The surface this binder covers on adenylate cyclase type 10 from Desmophyllum pertusum is mostly helical, mixing nonpolar and charged side chains. The binder is a 66-residue minibinder. Every structure here is predicted, and every verdict on binding is computed from those structures, not measured.

Target sequence: MSVHGFVKIVEFWLLKLHDDGKNKQNEHEVHKALKRLKDALHHHPLFDARRLHLLAYHNLLRGKKDKCKAKLRKCCSRSKRMGLWLEVEWANKNMKEWFNDEKESEESEKGYQGTSMFTLPKPTRD

Starting binder: MSSFDDALSKLYGKHYDFFREHGYSEKKFDKFTRIVFKYLKKNDPKSEEEIKKVFKKAFIEFLKEQ

Modelled complex:
């Protein structure tokens, strides 16, 4: 089973948790999927940037904004070092949308063109 | 017996391999999986067969948008 399958399962359950954040089963499924992904990535550090991005989003959905920002910055740093420019673009866009921060990335407008298809929706209040 | 997560993970992995073998970019694969998510929400499939139909429908829509 490919690592990409595990990544997409985490994304699925995170989006379900976003839609119904009070559903404890969705929270349980997110934790289970993240563990499966981490285990699958044990010796594959190149894929860890996406896992950090997903962890950031999970922290955002749980209201842990400082942890979210920390994970997102780490995701950006690893992605830049590894040349994963789509991940950098996606992380910068999510940072701006999630926090409405004005100056998080000084190089975002010089980045790669193209609409990102991987944008994770900001949690609704309550 | 196959769980919902196992069926989804297997189908995502299979389609990722197909996209890579046929020269589709990571961006195109991510676009495809967003269409899959749209139909997973809309159709609320309960069985592996229903999930397979979701992937087939999403792939057809992806191809039309090429």
């Amino acid at each position: 089973m490919s690592v990409h399958g595990f990544v997409k399962i985490v994304e699925f359950w995170l989006l379900k948790l976003h839609d119904d954040g009070k559903n404890k089963q969705n929270e349980h499924e997110v934790h289970k999927a993240l563990k499966r992904l981490k285990d699958a990535l044990h010796h594959h550090p190149l894929f860890d940037a996406r896992r950090l991005h997903l962890l950031a989003y999970h922290n955002l959905l749980r209201g842990k904004k400082d942890k979210c920002k920390a994970k997102l910055r780490k995701c950006c740093s690893r992605s830049k070092r590894m040349g994963l420019w789509l991940e950098v673009e996606w992380a910068n866009k999510n940072m701006k949308e999630w926090f409405n921060d004005e100056k998080e990335s000084e190089e975002s407008e010089k980045g790669y063109q193209g609409t990102s298809m991987f944008t994770l929706p900001k949690p609704t209040r309550d | 017996m196959s769980s919902f997560d196992d069926a989804l993970s297997k189908l995502y992995g299979k389609h990722y391999d197909f996209f890579r073998e046929h020269g589709y970019s990571e961006k195109k694969f991510d676009k495809f999986t967003r269409i899959v998510f749209k139909y997973l929400k809309k159709n609320d499939p309960k069985s592996e067969e229903e999930i397979k139909k979701v992937f087939k429908k999403a792939f057809i829509e992806f191809l039309k948008e090429q």

Mutations are always in the binder, and each round starts from the running best.

Binder Tyr12, in helix 1, rests against target Lys8. True or false: changing tyrosine 12 to phenylalanine is predicted to outperform the starting design? True, and this becomes the running best. The ring keeps its contact, while binder Phe37 gains target Glu11 and binder Leu8 loses target Phe12. The hydroxyl, lacking a target partner, may have been costly to bury.

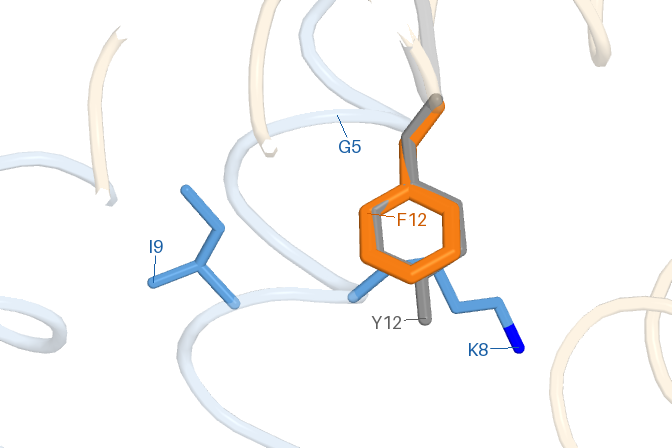
Tyrosine 12 to phenylalanine near target Gly5, Lys8 and Ile9, with the old side chain gray, the new orange and target residues blue. The close-ups each come from a single predicted structure, whose polar contacts are dashed; the description keeps to bonds found in a majority of the models.

Binder Tyr16 (helix 1) hydrogen-bonds to target His4, and binder Phe29 (helix 2) leans on target Lys8. Should we expect tyrosine 16 to phenylalanine with phenylalanine 29 to leucine to change binding? Yes, for the worse, the prediction says. Phe16 touches His4 without bonding, and Leu29 loses steady contact. Binder Asp30 and Thr33 lose their bonds to Lys8, and binder Arg34 its bond to target Thr119. Either mutation could be responsible.

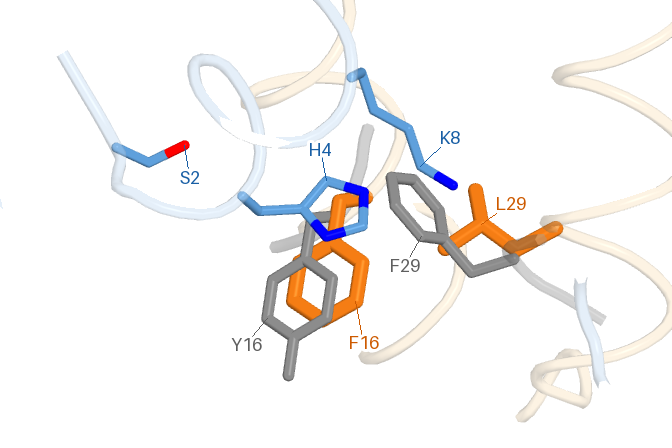
Tyrosine 16 to phenylalanine and phenylalanine 29 to leucine, with target Ser2, His4 and Lys8.

In helix 2, binder Phe37 covers target Lys8, Glu11, Phe12 and Leu15, and binder Leu40 meets target Phe12. Is phenylalanine 37 to tyrosine with leucine 40 to isoleucine bad news? Yes, predicted binding suffers. Ile40 keeps its contact, but Tyr37 leaves Lys8 and Glu11 and hydrogen-bonds to target Asp19 and the backbone of Leu15 and Lys16. The new bonds may not repay the shifted packing.

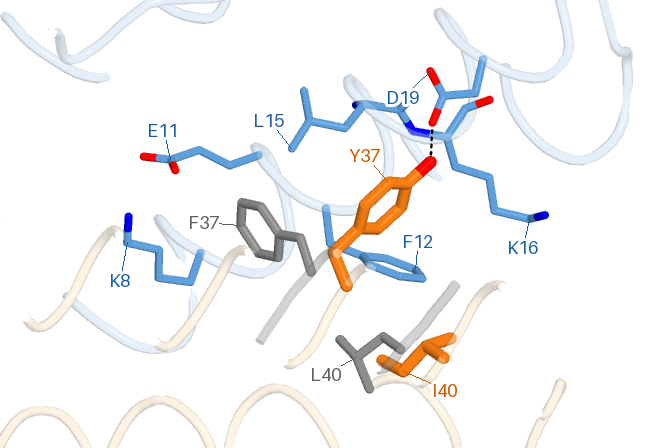
Phenylalanine 37 to tyrosine and leucine 40 to isoleucine, with target Glu11, Phe12, Leu15 and Asp19.

Binder Lys27, in helix 2, touches target Leu86 and pairs with target Glu89. Would lysine 27 to histidine be a gain or a loss, together with phenylalanine 37 to arginine over target Phe12 and Leu15? A large predicted loss. No reliable bound arrangement emerges. A charge on that nonpolar patch is a plausible cause, though the mutations are not separated.

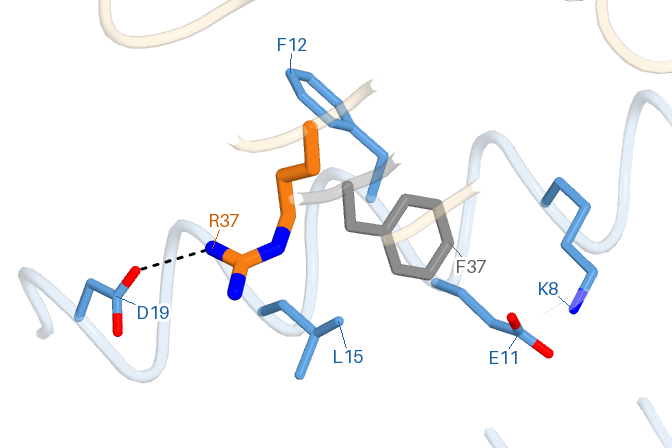
Phenylalanine 37 to arginine, with target Lys8, Phe12 and Leu15.

Binder Phe12 lies on target Lys8, and binder Leu40 on target Phe12. Is phenylalanine 12 to tyrosine with leucine 40 to lysine predicted to improve on the running best? No, it is a long step backward, and the binder's placement becomes uncertain. The starting design docked with Tyr12, so a charged Lys40 beside the target's ring is the likelier problem.

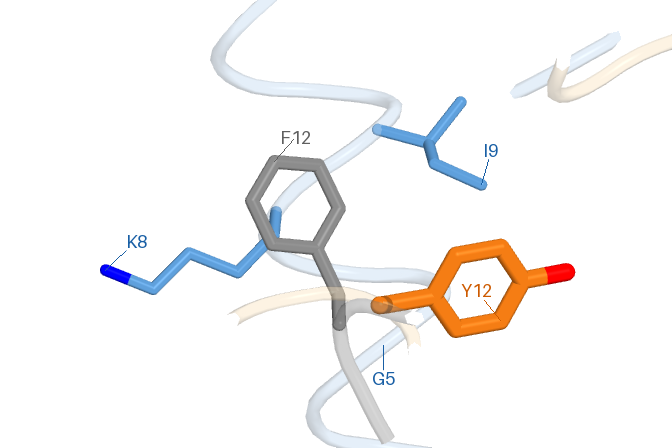
Phenylalanine 12 to tyrosine, with target Gly5, Lys8 and Ile9.

True or false: phenylalanine 12 to leucine, at that same contact with target Lys8, would outperform the running best? False, it is predicted to underperform. Leucine still reaches Lys8, but a flat ring probably covers the lysine's hydrocarbon stem better.

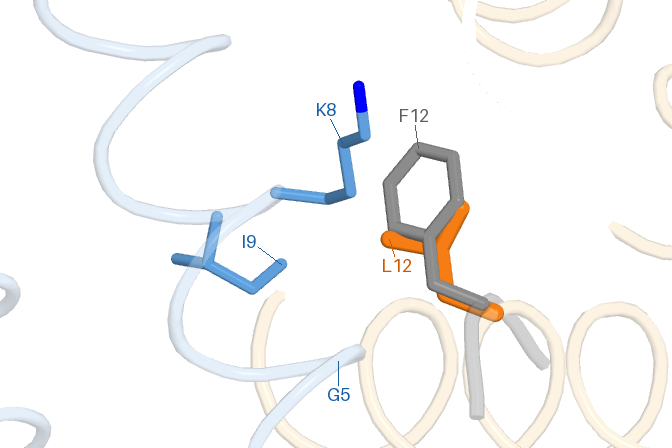
Phenylalanine 12 to leucine, with target Gly5, Lys8 and Ile9.

Should we expect lysine 27 to glutamate, reversing the charge beside target Leu86 and Glu89, to change binding? No, predicted binding stays about level. The Leu86 contact survives and the salt bridge goes, suggesting that the bridge contributes little.

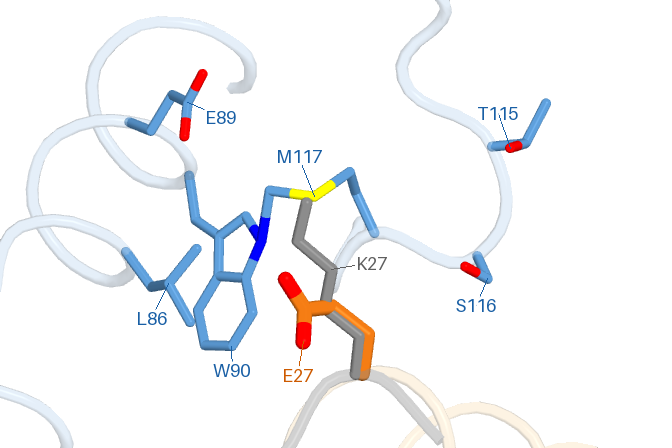
Lysine 27 to glutamate, with target Leu86 and Glu89.

Binder Gly13 (helix 1) grazes target Ser2 and Gly5, and binder Lys41 (helix 2) pairs with target Asp19. Is glycine 13 to aspartate with lysine 41 to arginine bad news? No, predicted binding rises, and both are carried forward. Asp13 hydrogen-bonds to Ser2 and the Gly5 backbone, and binder Ser9 gains contact with Gly5. Arg41 keeps the salt bridge and adds packing against target Leu15. Either end of the interface could supply the gain.

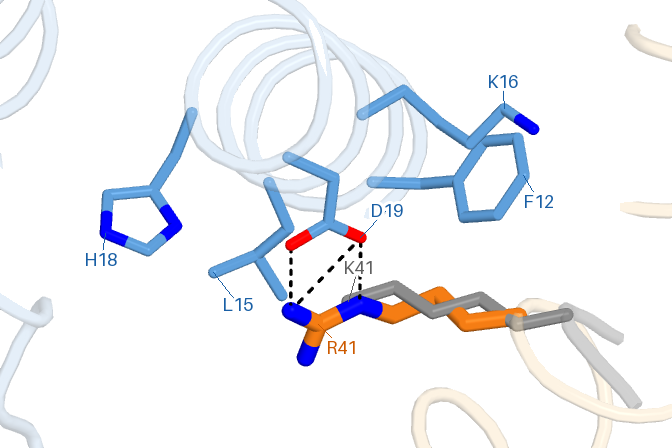
Lysine 41 to arginine, with target Leu15 and Asp19.

In helix 1, binder Phe4 sits against target Phe12 and Trp13, and binder Leu8 against target Ile9 and Phe12. Would phenylalanine 4 to valine with leucine 8 to valine be a gain or a loss? A predicted loss. Val4 has no lasting contact and Val8 keeps only Ile9. Valines seem too short to fill this space.

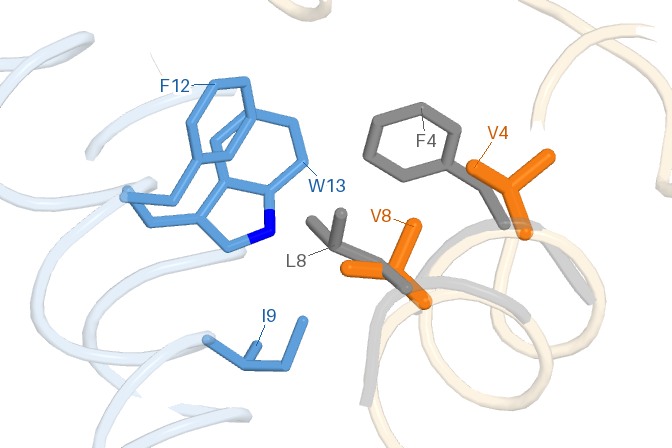
Phenylalanine 4 to valine and leucine 8 to valine, with target Ile9, Phe12 and Trp13.

Binder Lys27 touches target Leu86, while binder Arg34, also in helix 2, skims target Met117 to Leu120. Is lysine 27 to serine with arginine 34 to isoleucine predicted to be an improvement? No, it is roughly equal. Ser27 loses contact and Ile34 finds target Phe118, so the changes may cancel or both be minor.

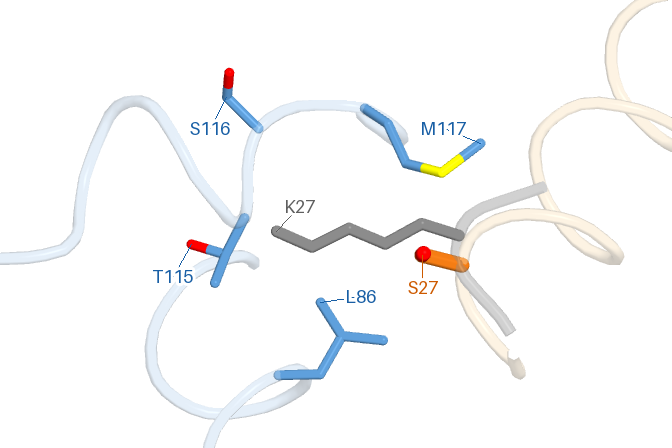
Lysine 27 to serine, with target Leu86 and Met117.

Binder Phe29 rests on target Lys8, and nearby binder Lys31 brushes target Ser116. True or false: phenylalanine 29 to leucine with lysine 31 to glutamate would outperform the running best? False, the prediction is about a tie. Leu29 only grazes target His4, Glu31 loses contact, and binder Asp30 and Thr33 lose their Lys8 bonds. A new salt bridge from binder Asp44 to target Lys16 may compensate.

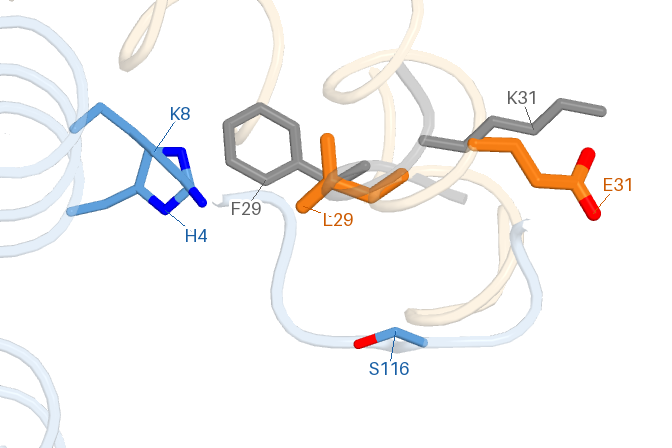
Phenylalanine 29 to leucine and lysine 31 to glutamate, with target His4, Lys8 and Ser116.

Should we expect arginine 34 to glutamine, at its faint contact with target Met117 to Leu120, to change binding? No, predicted binding is essentially intact. Gln34 touches Met117 and hydrogen-bonds to its backbone, but this loop apparently offers little reward.

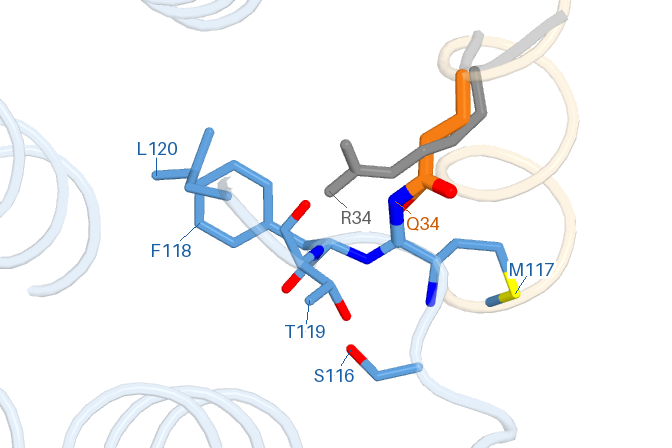
Arginine 34 to glutamine, with target Ser116 through Leu120.

Binder Phe4 meets target Phe12 and Trp13, and binder Tyr16 now simply rests on target His4. Is phenylalanine 4 to leucine with tyrosine 16 to glutamate bad news? Yes, predicted binding suffers badly. Glu16 hydrogen-bonds to His4, but Leu4 loses contact and binder Asp13 loses its bond to target Gly5. Removing both rings may loosen helix 1.

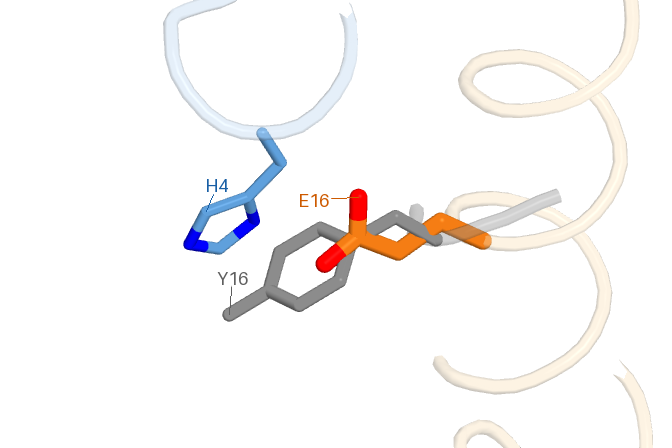
Tyrosine 16 to glutamate, with target His4.

Binder Ser9, in helix 1, touches target Gly5 and Ile9, and binder Phe37 spans target Lys8, Glu11, Phe12 and Leu15. Would serine 9 to phenylalanine with phenylalanine 37 to isoleucine be a gain or a loss? Neither, by prediction. Phe9 adds target Ser2 and Phe6, Ile37 keeps only Glu11 and Phe12, and binder Asp13 loses its Gly5 bond. Gains and losses may balance.

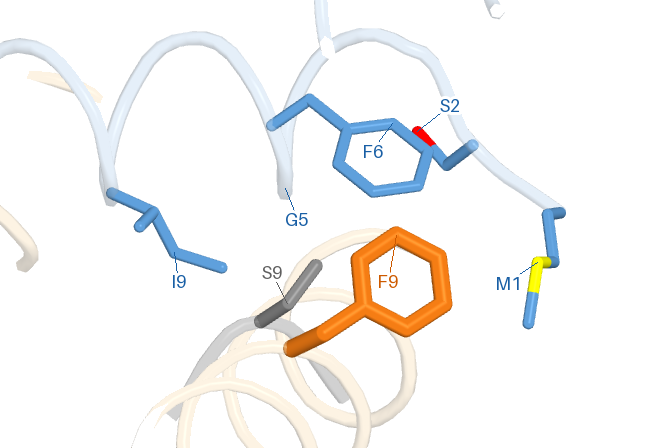
Serine 9 to phenylalanine, with target Ser2, Gly5, Phe6 and Ile9.

Binder Lys27 touches target Leu86, and binder Thr33, in helix 2, hydrogen-bonds to target Lys8. Is lysine 27 to glutamate with threonine 33 to serine predicted to be an improvement? No, it comes out about even. Glu27 just skims target Thr115 and Met117, and Ser33 touches Lys8 without bonding. Neither lost interaction appears essential.

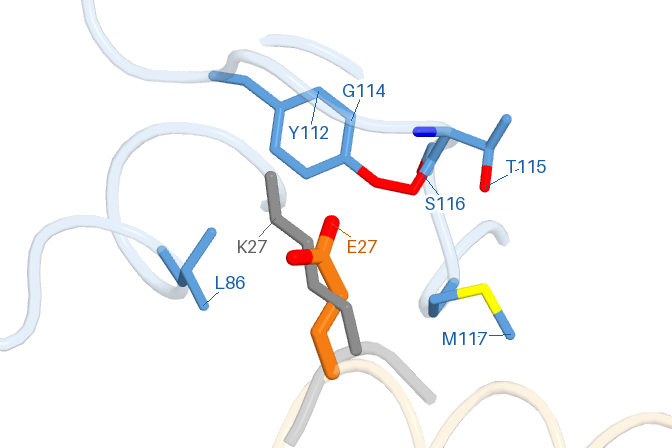
Lysine 27 to glutamate, with target Leu86, Thr115 and Met117.

Binder Ser9 lies against target Gly5 and Ile9, and binder Asp30, in helix 2, forms a salt bridge with target Lys8. True or false: serine 9 to isoleucine with aspartate 30 to asparagine would outperform the running best? True in the prediction, and both are kept. The isoleucine adds target Phe6, Asn30 hydrogen-bonds to Lys8, and binder Glu26 gains a salt bridge with target Arg50. Fuller nonpolar packing may help, but neither mutation is tested alone.

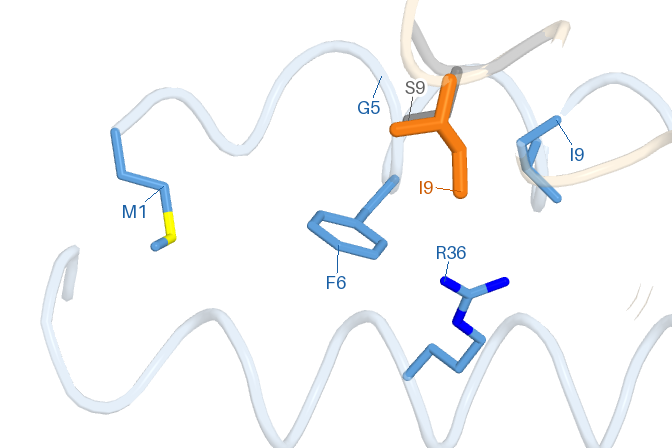
Serine 9 to isoleucine, with target Gly5, Phe6 and Ile9.

That design is the overall best, predicted to bind far better than the start, with a confidently modelled interface. It carries the new Ile9, Phe12, Asp13, Asn30 and Arg41.

Final binder: MSSFDDALIKLFDKHYDFFREHGYSEKKFNKFTRIVFKYLRKNDPKSEEEIKKVFKKAFIEFLKEQ

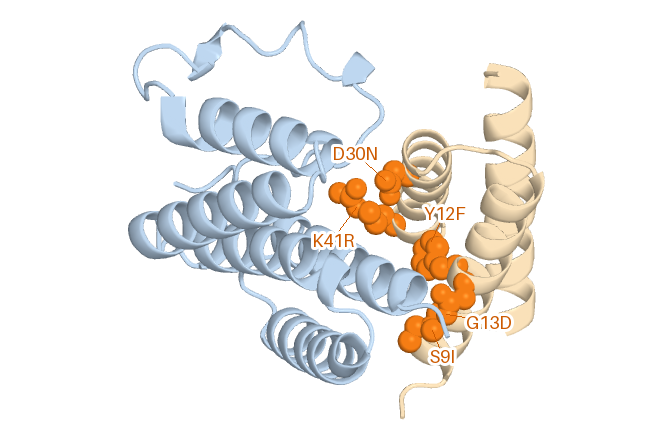
The final complex, with the target pale blue, the binder pale orange and side chains that differ from the start as orange spheres.

The predictions favor a nonpolar core against the target's first helix. Binder position 12 prefers phenylalanine to tyrosine or leucine beside target Lys8. Paired mutations, which are less conclusive, support binder Phe4, Leu8, Ile9, Phe37 and Leu40 over target Phe6, Ile9, Phe12, Trp13 and Leu15, with binder Tyr16 on target His4.

Around that core, the favored design places binder Asp13 at target Ser2 and Gly5, Asn30 at target Lys8, and Arg41 at target Leu15 and Asp19. Binder positions 27 and 34 tolerate several side chains. The predictions argue against charges at 37 or 40, smaller side chains at 4 and 8, and giving up core packing for extra hydrogen bonds.